# Nanobody design review: Persicobacter N-acetyltransferase

The target is an N-acetyltransferase from Persicobacter, possibly one domain of it: MMEKRKIEQIHPVLCHRIRQQVMWPDQPLSFVQLDQDEEGIHHGYYTEDKLVGVLSWFFEDGKAQFRKFAVLPEFQSKGIGTELLTYGLDEMRRLSVKQVWCNARIEKSDFYTRFGLERTTERFQRKGKEYVIMRMNLT

The binder starts as this nanobody, numbered sequentially along its chain: QVQLQESGGGLVQAGGSLRLSCAASGSISDDDIMGWYRQAPGKQREFVAISEGGNAIYAGSVKGRFTISRDNAKNTVYLQMNSLEPEDTAVYYCNVFNDLRQYWGQGTQVTVSA

The two are predicted to dock like this:
């Protein structure tokens, strides 16, 4: 029996491969590794046994930050990002996480408002891109 | 397309050892990820060990007891399992991750009796 689509927890070494291909294809794998990867929860979206999307969650003080939200270009705009974030938020609720947050690129922040995340006044620039911190209380 | 064949499973008493082998056919490069996962009855498949670019990564429950090794000339990955415990009983699956695709073997049963 072959499952055509699934989301599962995966080892961060697999996340590095898709992070590199989507975000930094000209950089070595070390460039996309995070110090906290071994302590995080990582979700992978598979279709036909191909890893096409990833999202990573990191925990501190009852809060969870998600980072490195990446979907292969040819699979974008097909609802995969929505499925990944929905799945991850449900898992954070199951784990009794009190608040989720992210550093959202300004031009993509509207996507996160659909899930209930709200923009804060905290903004910053990194590598020529502008970000806003977004948060949502789960409790 | 990659095809995988595992071997080396069986029945062993607690404290014993087994060595699993997995031969891969098809297009495999040295930087592809090869590894082992296992699934016990009624549980989800879980990561056991991964070999990537000469690095070995282990699940916490097997660290210090299991050793993954890889023979790139034969496209074969091995899992040496020492100090086996009944909790290691599972079907062990070989996995190759190549070009963002995962490929699975059919699995080999490992049973550790008390």
């Amino acid at each position: 029996m072959m499952e055509k689509r699934k989301i599962e927890q995966i080892h961060p070494v697999l996340c590095h491969r898709i992070r590199q291909q989507v975000m930094w294809p000209d950089q070595p794998l070390s460039f996309v590794q995070l110090d906290q990867d071994e302590e995080g929860i990582h979700h992978g979206y598979y279709t036909e046994d191909k890893l096409v999307g990833v999202l990573s969650w990191f925990f501190e003080d009852g809060k969870a930050q998600f980072r490195k939200f990446a979907v292969l270009p040819e699979f974008q705009s097909k609802g995969i990002g929505t499925e990944l974030l929905t799945y991850g938020l449900d898992e954070m609720r199951r784990l009794s996480v009190k608040q989720v947050w992210c550093n959202a690129r300004i031009e993509k922040s509207d996507f996160y408002t659909r899930f209930g995340l709200e923009r804060t006044t905290e903004r910053f620039q990194r590598k020529g891109k502008e970000y806003v911190i977004m948060r949502m209380n789960l409790t | 397309q990659v095809q995988l064949q595992e071997s080396g499973g069986g029945l062993v008493q607690a404290g014993g050892s087994l060595r699993l082998s997995c031969a891969a056919s098809g297009s495999i490069s040295d930087d592809d990820i090869m590894g082992w996962y296992r699934q016990a009855p009624g549980k989800q498949r879980e990561f056991v060990a991964i070999s990537e670019g000469g690095n070995a990564i282990y699940a916490g429950s097997v660290k210090g007891r299991f050793t993954i090794s890889r023979d790139n000339a034969k496209n074969t990955v091995y899992l040496q399992m020492n100090s086996l415990e009944p909790e290691d009983t599972a079907v062990y699956y070989c996995n190759v991750f190549n070009d963002l695709r995962q490929y699975w073997g059919q699995g080999t049963q490992v049973t550790v009796s008390a």

All structures and outcomes here are computed predictions, untested by experiment.

## 1. Positions 97 and 101

The first variant swaps F to D at position 97 and R to L at position 101, both in CDR3. Predicted binding is sharply reduced, and the model finds no reliable placement for the nanobody.

In the starting design, binder F97 rests against target L14, R17 and L51. Binder R101 lies along target K50, despite their like charges, and hydrogen-bonds to the backbone of target E48. Putting a small acid beside two leucines is a plausible cause of the loss, though the swaps are not separated. The starting design remains the running best.

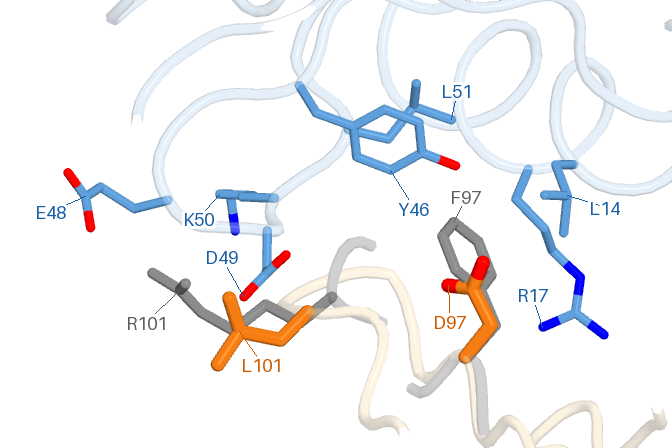
F to D at 97 and R to L at 101, laid onto the earlier pose near target L14, R17, K50 and L51, with old side chains gray, new ones orange and target residues blue. Throughout, dashed lines are the polar contacts of just the one model drawn; some don't hold up in repeat predictions, and the text doesn't count them.

## 2. Positions 99 and 102

Changing D to Q at position 99 and Q to E at position 102, again in CDR3, is expected to hurt binding, and neither swap is kept.

Binder D99 only grazes target K50, and Q99 has no consistent partner. Binder Q102 sits against target Y46 and forms a hydrogen bond with target D49, backbone to backbone. E102 preserves both contacts and adds a hydrogen bond to Y46, so the contacts alone do not explain the decline. A new negative charge beside the target's acidic D49 may cost more than the extra bond returns.

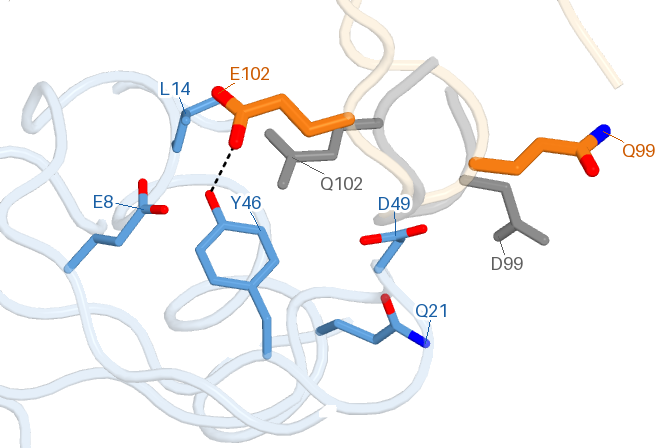
Q to E at 102 and D to Q at 99, with target E8, Q21, Y46 and D49.

## 3. Position 31

A single CDR1 swap, D to A at position 31, leaves predicted binding essentially unchanged.

Binder D31 hydrogen-bonds to target R17 through its backbone, and A31 does the same. An acid near an arginine can look important, but this carboxylate appears dispensable. With no clear gain, the running best keeps D31.

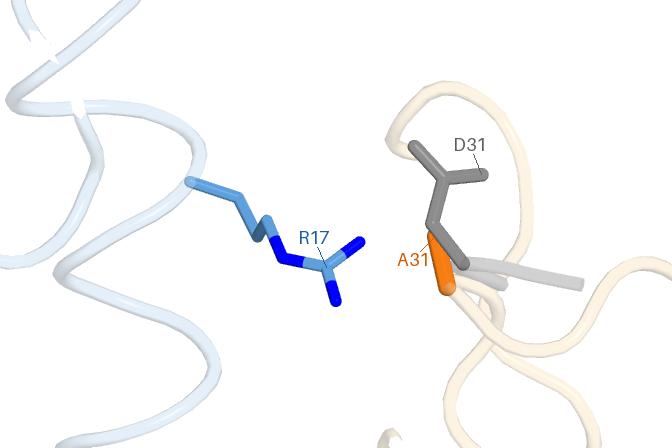
D to A at 31, with target R17.

## 4. Positions 33, 97 and 101

This variant combines I to N at position 33, F to A at position 97 and R to E at position 101. The set is predicted to be severely damaging, leaving no dependable model of the complex, and is discarded.

Binder I33, in CDR1, lies against V13 and R17 on a target helix, which binder F97 also touches. Asparagine makes the first position polar and alanine removes the ring from the second, so much of the nonpolar cover for this helix probably disappears. E101 also brings an acid toward target E48 and D49. The share due to each swap is unknown.

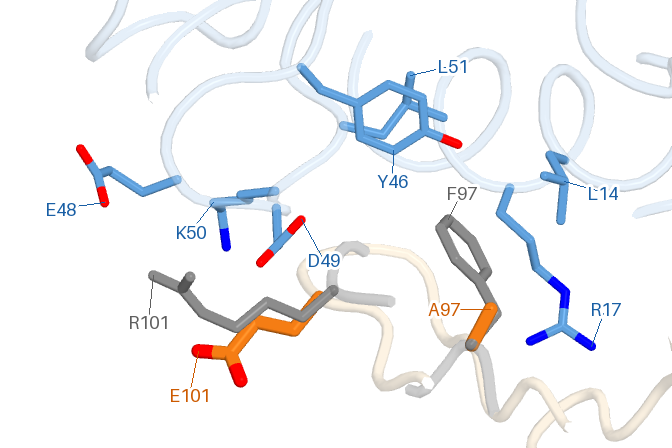
F to A at 97 and R to E at 101, laid onto the earlier pose near target L14, R17, E48, K50 and L51.

## 5. Positions 31, 33 and 97

Next come D to E at position 31, I to A at position 33 and F to L at position 97. The modelled interface deteriorates badly, with no trustworthy pose remaining, so the running best stands.

Binder position 31 has already accepted alanine, making the other two swaps the likelier causes. Both keep a nonpolar side chain but shrink it, where the originals together cover target V13, L14, R17 and L51. This suggests that the patch needs the right size and shape as well as hydrophobicity.

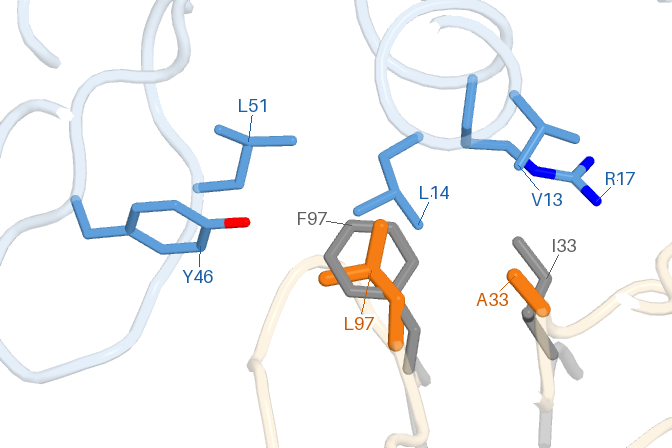
F to L at 97 and I to A at 33, with target V13, L14, R17 and L51.

## 6. Position 97

Swapping F to Y at position 97, with nothing else altered, greatly reduces predicted binding. The nanobody can no longer be placed with confidence, and F97 stays.

Tyrosine keeps the ring and adds only a hydroxyl. The space bounded by target L14, R17 and L51 may lack room for that group, or a hydrogen-bond partner for it. Without a reliable pose, these explanations cannot be told apart.

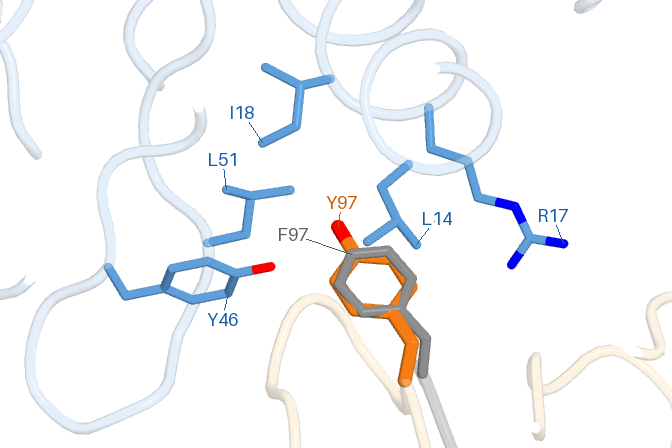
F to Y at 97, with target L14, R17, I18 and L51.

## 7. Positions 31, 97 and 99

The swaps D to N at position 31, F to L at position 97 and D to E at position 99 are together expected to hurt binding and are not adopted.

Binder N31 retains the backbone bond to target R17, and E99 brushes target K50 much as D99 does. The clearest difference is that binder L97 reaches only target L14, giving up R17 and L51. Binder I33 picks up a contact with L14, apparently too little to compensate.

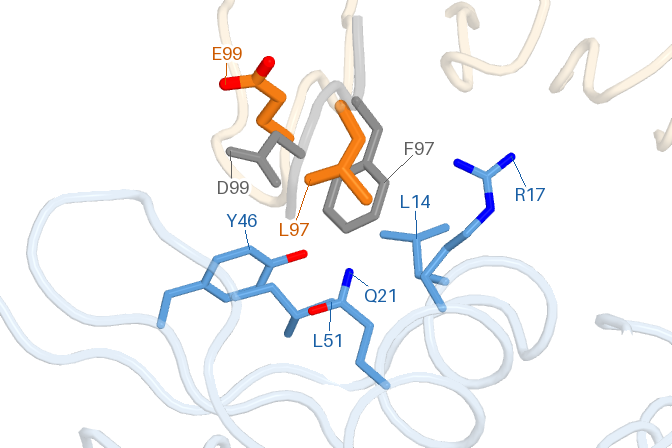
F to L at 97 and D to E at 99, with target L14, R17, Q21 and L51.

## 8. Positions 33, 101 and 102

Here the swaps are I to V at position 33, R to V at position 101 and Q to N at position 102. The variant is inferior by the score, and the starting design is still the running best.

Binder V33 holds on to target V13 but loses R17, while binder I50 in CDR2 loses its own contact with V13. Binder V101 gives up the hydrogen bond to target E48 and settles against D49 and K50. Binder N102 keeps the backbone bond to target D49 but trades packing against Y46 for a hydrogen bond. Thinner packing at 33 and 102 could explain the decline, though no swap is isolated.

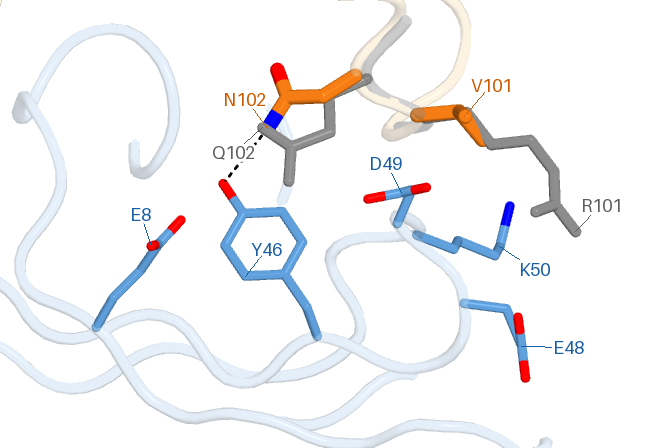
Q to N at 102 and R to V at 101, with target Y46, E48, D49 and K50.

## 9. Position 97

On its own, F to P at position 97 is predicted to be highly damaging. No credible pose emerges, and the swap is dropped.

Proline is unlikely to span target L14, R17 and L51 as phenylalanine does. It also removes a backbone NH and restricts the chain near the base of CDR3, which could disturb the binder residues that follow.

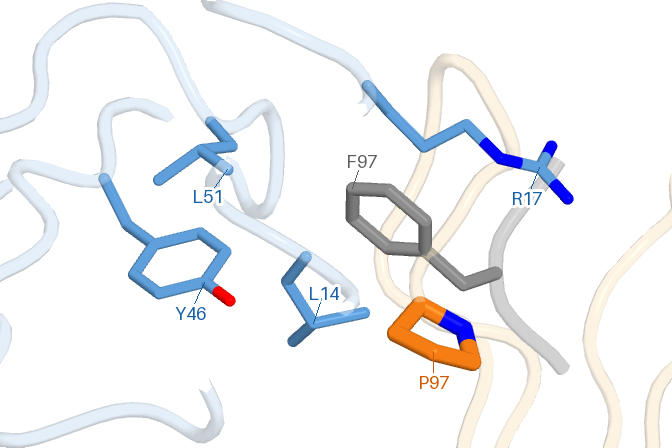
F to P at 97, laid onto the earlier pose near target L14, R17 and L51.

## 10. Position 97

This variant makes just one swap, F to L at position 97. Predicted binding is steeply reduced, the placement becomes unreliable, and the running best keeps F97.

Leucine alone is therefore enough to produce a loss like that of variant 5. Why it retains a pose alongside N31 and E99 in variant 7 is unexplained. Every design with L97 falls behind, however, suggesting that a branched side chain cannot replace the flat ring against target L14, R17 and L51.

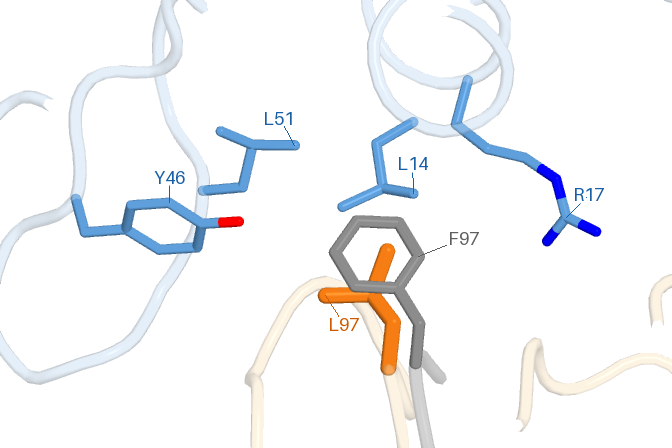
F to L at 97, with target L14, R17, Y46 and L51.

## 11. Position 57

With I to Y at position 57, in CDR2, predicted binding is improved. This variant becomes the running best.

Binder Y57 meets the same target residues as I57, H11 in a loop and V13 in a helix. Its broad ring probably covers them more fully, and aromatic rings often pair well with histidine. Elsewhere, binder I33 gains a contact with target L14 and binder Q102 gains a hydrogen bond to target D49, so a small shift in seating may contribute. As the only swap, Y57 can take the credit.

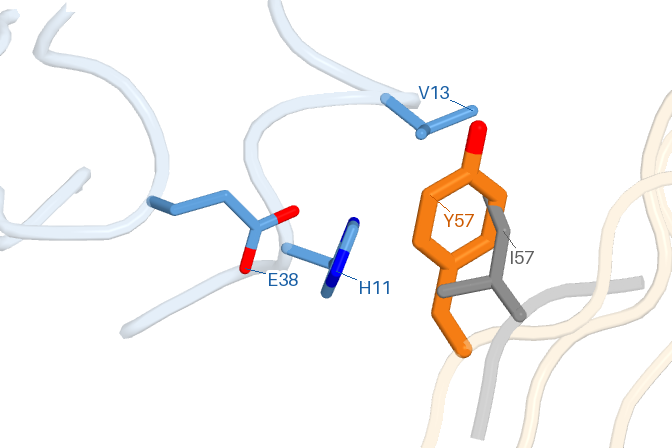
I to Y at 57, with target H11, V13 and E38.

## 12. Positions 33 and 57

Applying I to V at position 33 and Y to K at position 57 makes the modelled interface deteriorate greatly. The running best retains I33 and Y57.

Binder K57 still touches target H11 and forms a salt bridge with target E38, but loses V13. Binder V33 keeps only L14 of its three target partners, losing V13 and R17. In CDR3, binder L100 leaves target R17 and picks up K50, while binder Q102 loses packing and a hydrogen bond with target D49. The new salt bridge seems a poor exchange for so much close contact.

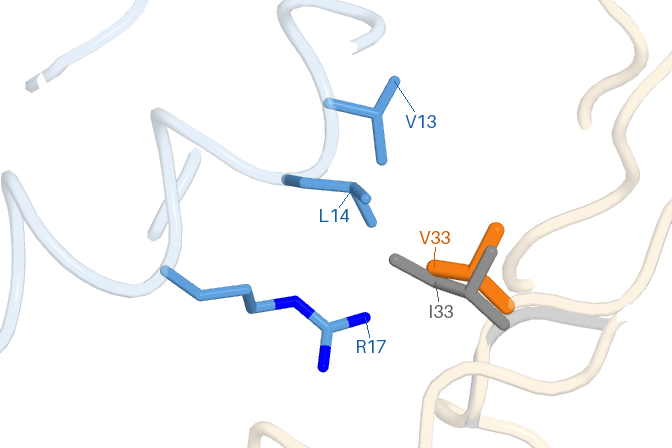
I to V at 33, with target V13, L14 and R17.

## 13. Positions 52 and 100

Two lysines enter through E to K at position 52 and L to K at position 100. The pair is expected to hurt binding severely and yields no convincing complex, so neither is carried forward.

In the running best, binder E52 in CDR2 touches target V13 and forms a salt bridge with R17. Binder L100 nestles among target R17, I18, Q21 and L72, and its backbone hydrogen-bonds to that of L51, on a target strand. Both lysines would bring positive charge toward R17, one replacing its acidic partner and the other entering a partly nonpolar site. Either could be responsible.

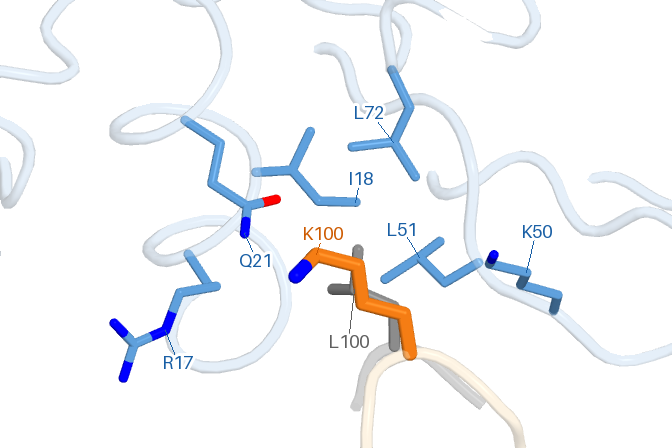
L to K at 100, with target R17, I18, Q21, L51 and L72.

## 14. Positions 99 and 101

The combination of D to N at position 99 and R to V at position 101 is predicted to be advantageous. Both swaps join Y57 in the running best.

Binder N99 has no lasting target contact, where D99 only skims K50. Binder V101 lies against target D49 and K50, removing the positive charge that R101 holds close to that lysine. Relief of this repulsion may outweigh the loss of two hydrogen bonds, from binder R101 to target E48 and from binder Q102 to target D49. V101 also appears in the inferior variant 8, where its companion swaps may have masked a benefit, but it is never tested alone.

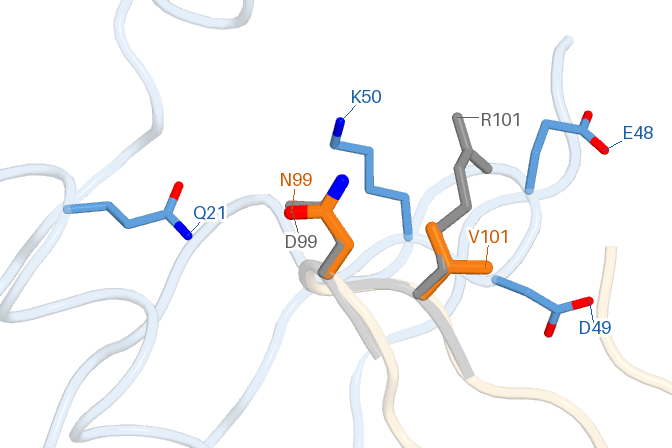
R to V at 101 and D to N at 99, with target Q21, E48, D49 and K50.

## 15. Positions 30, 53 and 102

This variant carries D to S at position 30, G to L at position 53 and Q to R at position 102. The modelled interface improves, and all three pass into the running best.

Binder position 30, in CDR1, has no regular target partner before or after. Binder L53, in CDR2, adds only glancing contact with target R17 and L29, while neighboring E52 loses its contact with target V13. Binder R102 preserves the packing against target Y46 and D49 and the backbone bond to D49, and adds salt bridges to target E8 and D49. These make arginine the likeliest source of the gain and fit the decline seen with E102, though the three swaps are not separated.

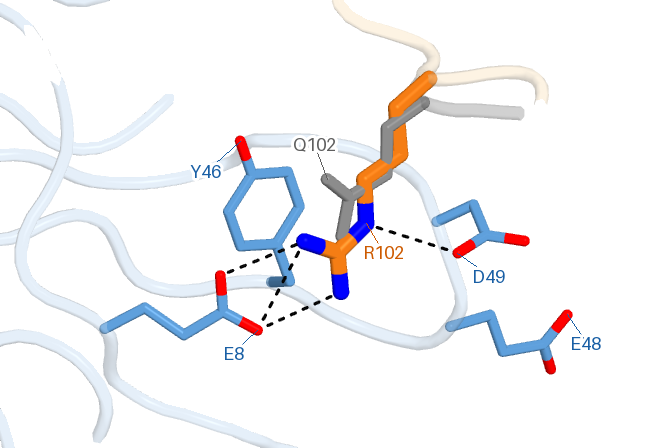
Q to R at 102, with target E8, Y46, E48 and D49.

## 16. Positions 52 and 99

Swapping E to D at position 52 and N to D at position 99 is predicted to be tolerated, with no clear gain or loss. The running best is left as it is.

The shorter binder D52 no longer lies against target R17 but keeps the salt bridge, suggesting that charge matters more than length here. Binder D99 makes only faint contact with target Q21 and K50. Restoring it at no evident cost hints that V101 supplies the gain in variant 14.

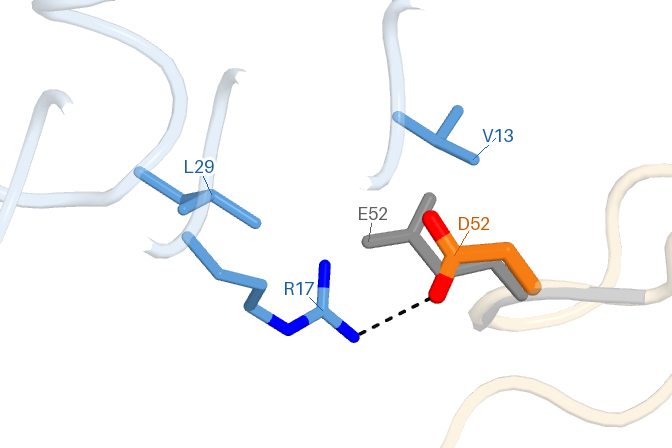
E to D at 52, with target V13, R17 and L29.

## The final design

The best design overall is variant 15: QVQLQESGGGLVQAGGSLRLSCAASGSISSDDIMGWYRQAPGKQREFVAISELGNAYYAGSVKGRFTISRDNAKNTVYLQMNSLEPEDTAVYYCNVFNNLVRYWGQGTQVTVSA

It differs from the start by S30, L53, Y57, N99, V101 and R102. Its predicted binding is greatly improved, and its interface is modelled with confidence.

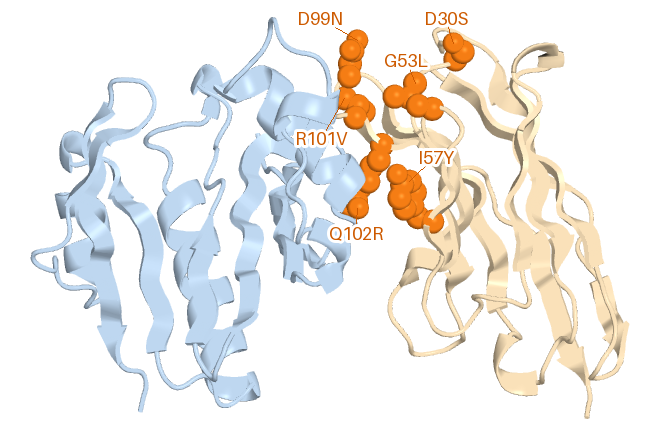
The whole final complex, with the target pale blue, the binder pale orange and side chains that differ from the start as orange spheres.

## What the predictions favor

The predictions favor close nonpolar packing over target V13, L14, R17 and I18. Binder F97 is the clearest requirement, since tyrosine, leucine and proline each cause a large predicted loss alone. Keep binder I33 and L100 as well, although their replacements are tested only in combinations. At target H11 and V13, tyrosine is preferred to isoleucine at binder position 57, alongside binder I50 and, on H11, framework residue F47.

Around that packing, the predictions favor matching the local charge. Binder position 52 suits an acid, E or D, for target R17. Position 101 appears to suit a neutral side chain such as valine beside target K50, and position 102 an arginine reaching target E8 and D49. Preserve the backbone hydrogen bonds from binder 31, 100 and 102 to target R17, L51 and D49, respectively. The side chains at binder 31 and 99 appear to offer more freedom.

Avoid replacing F97, shrinking I33, bringing lysines toward target R17 or placing an acid at binder 102. In these models, a new hydrogen bond or salt bridge does not rescue a variant that gives up packing.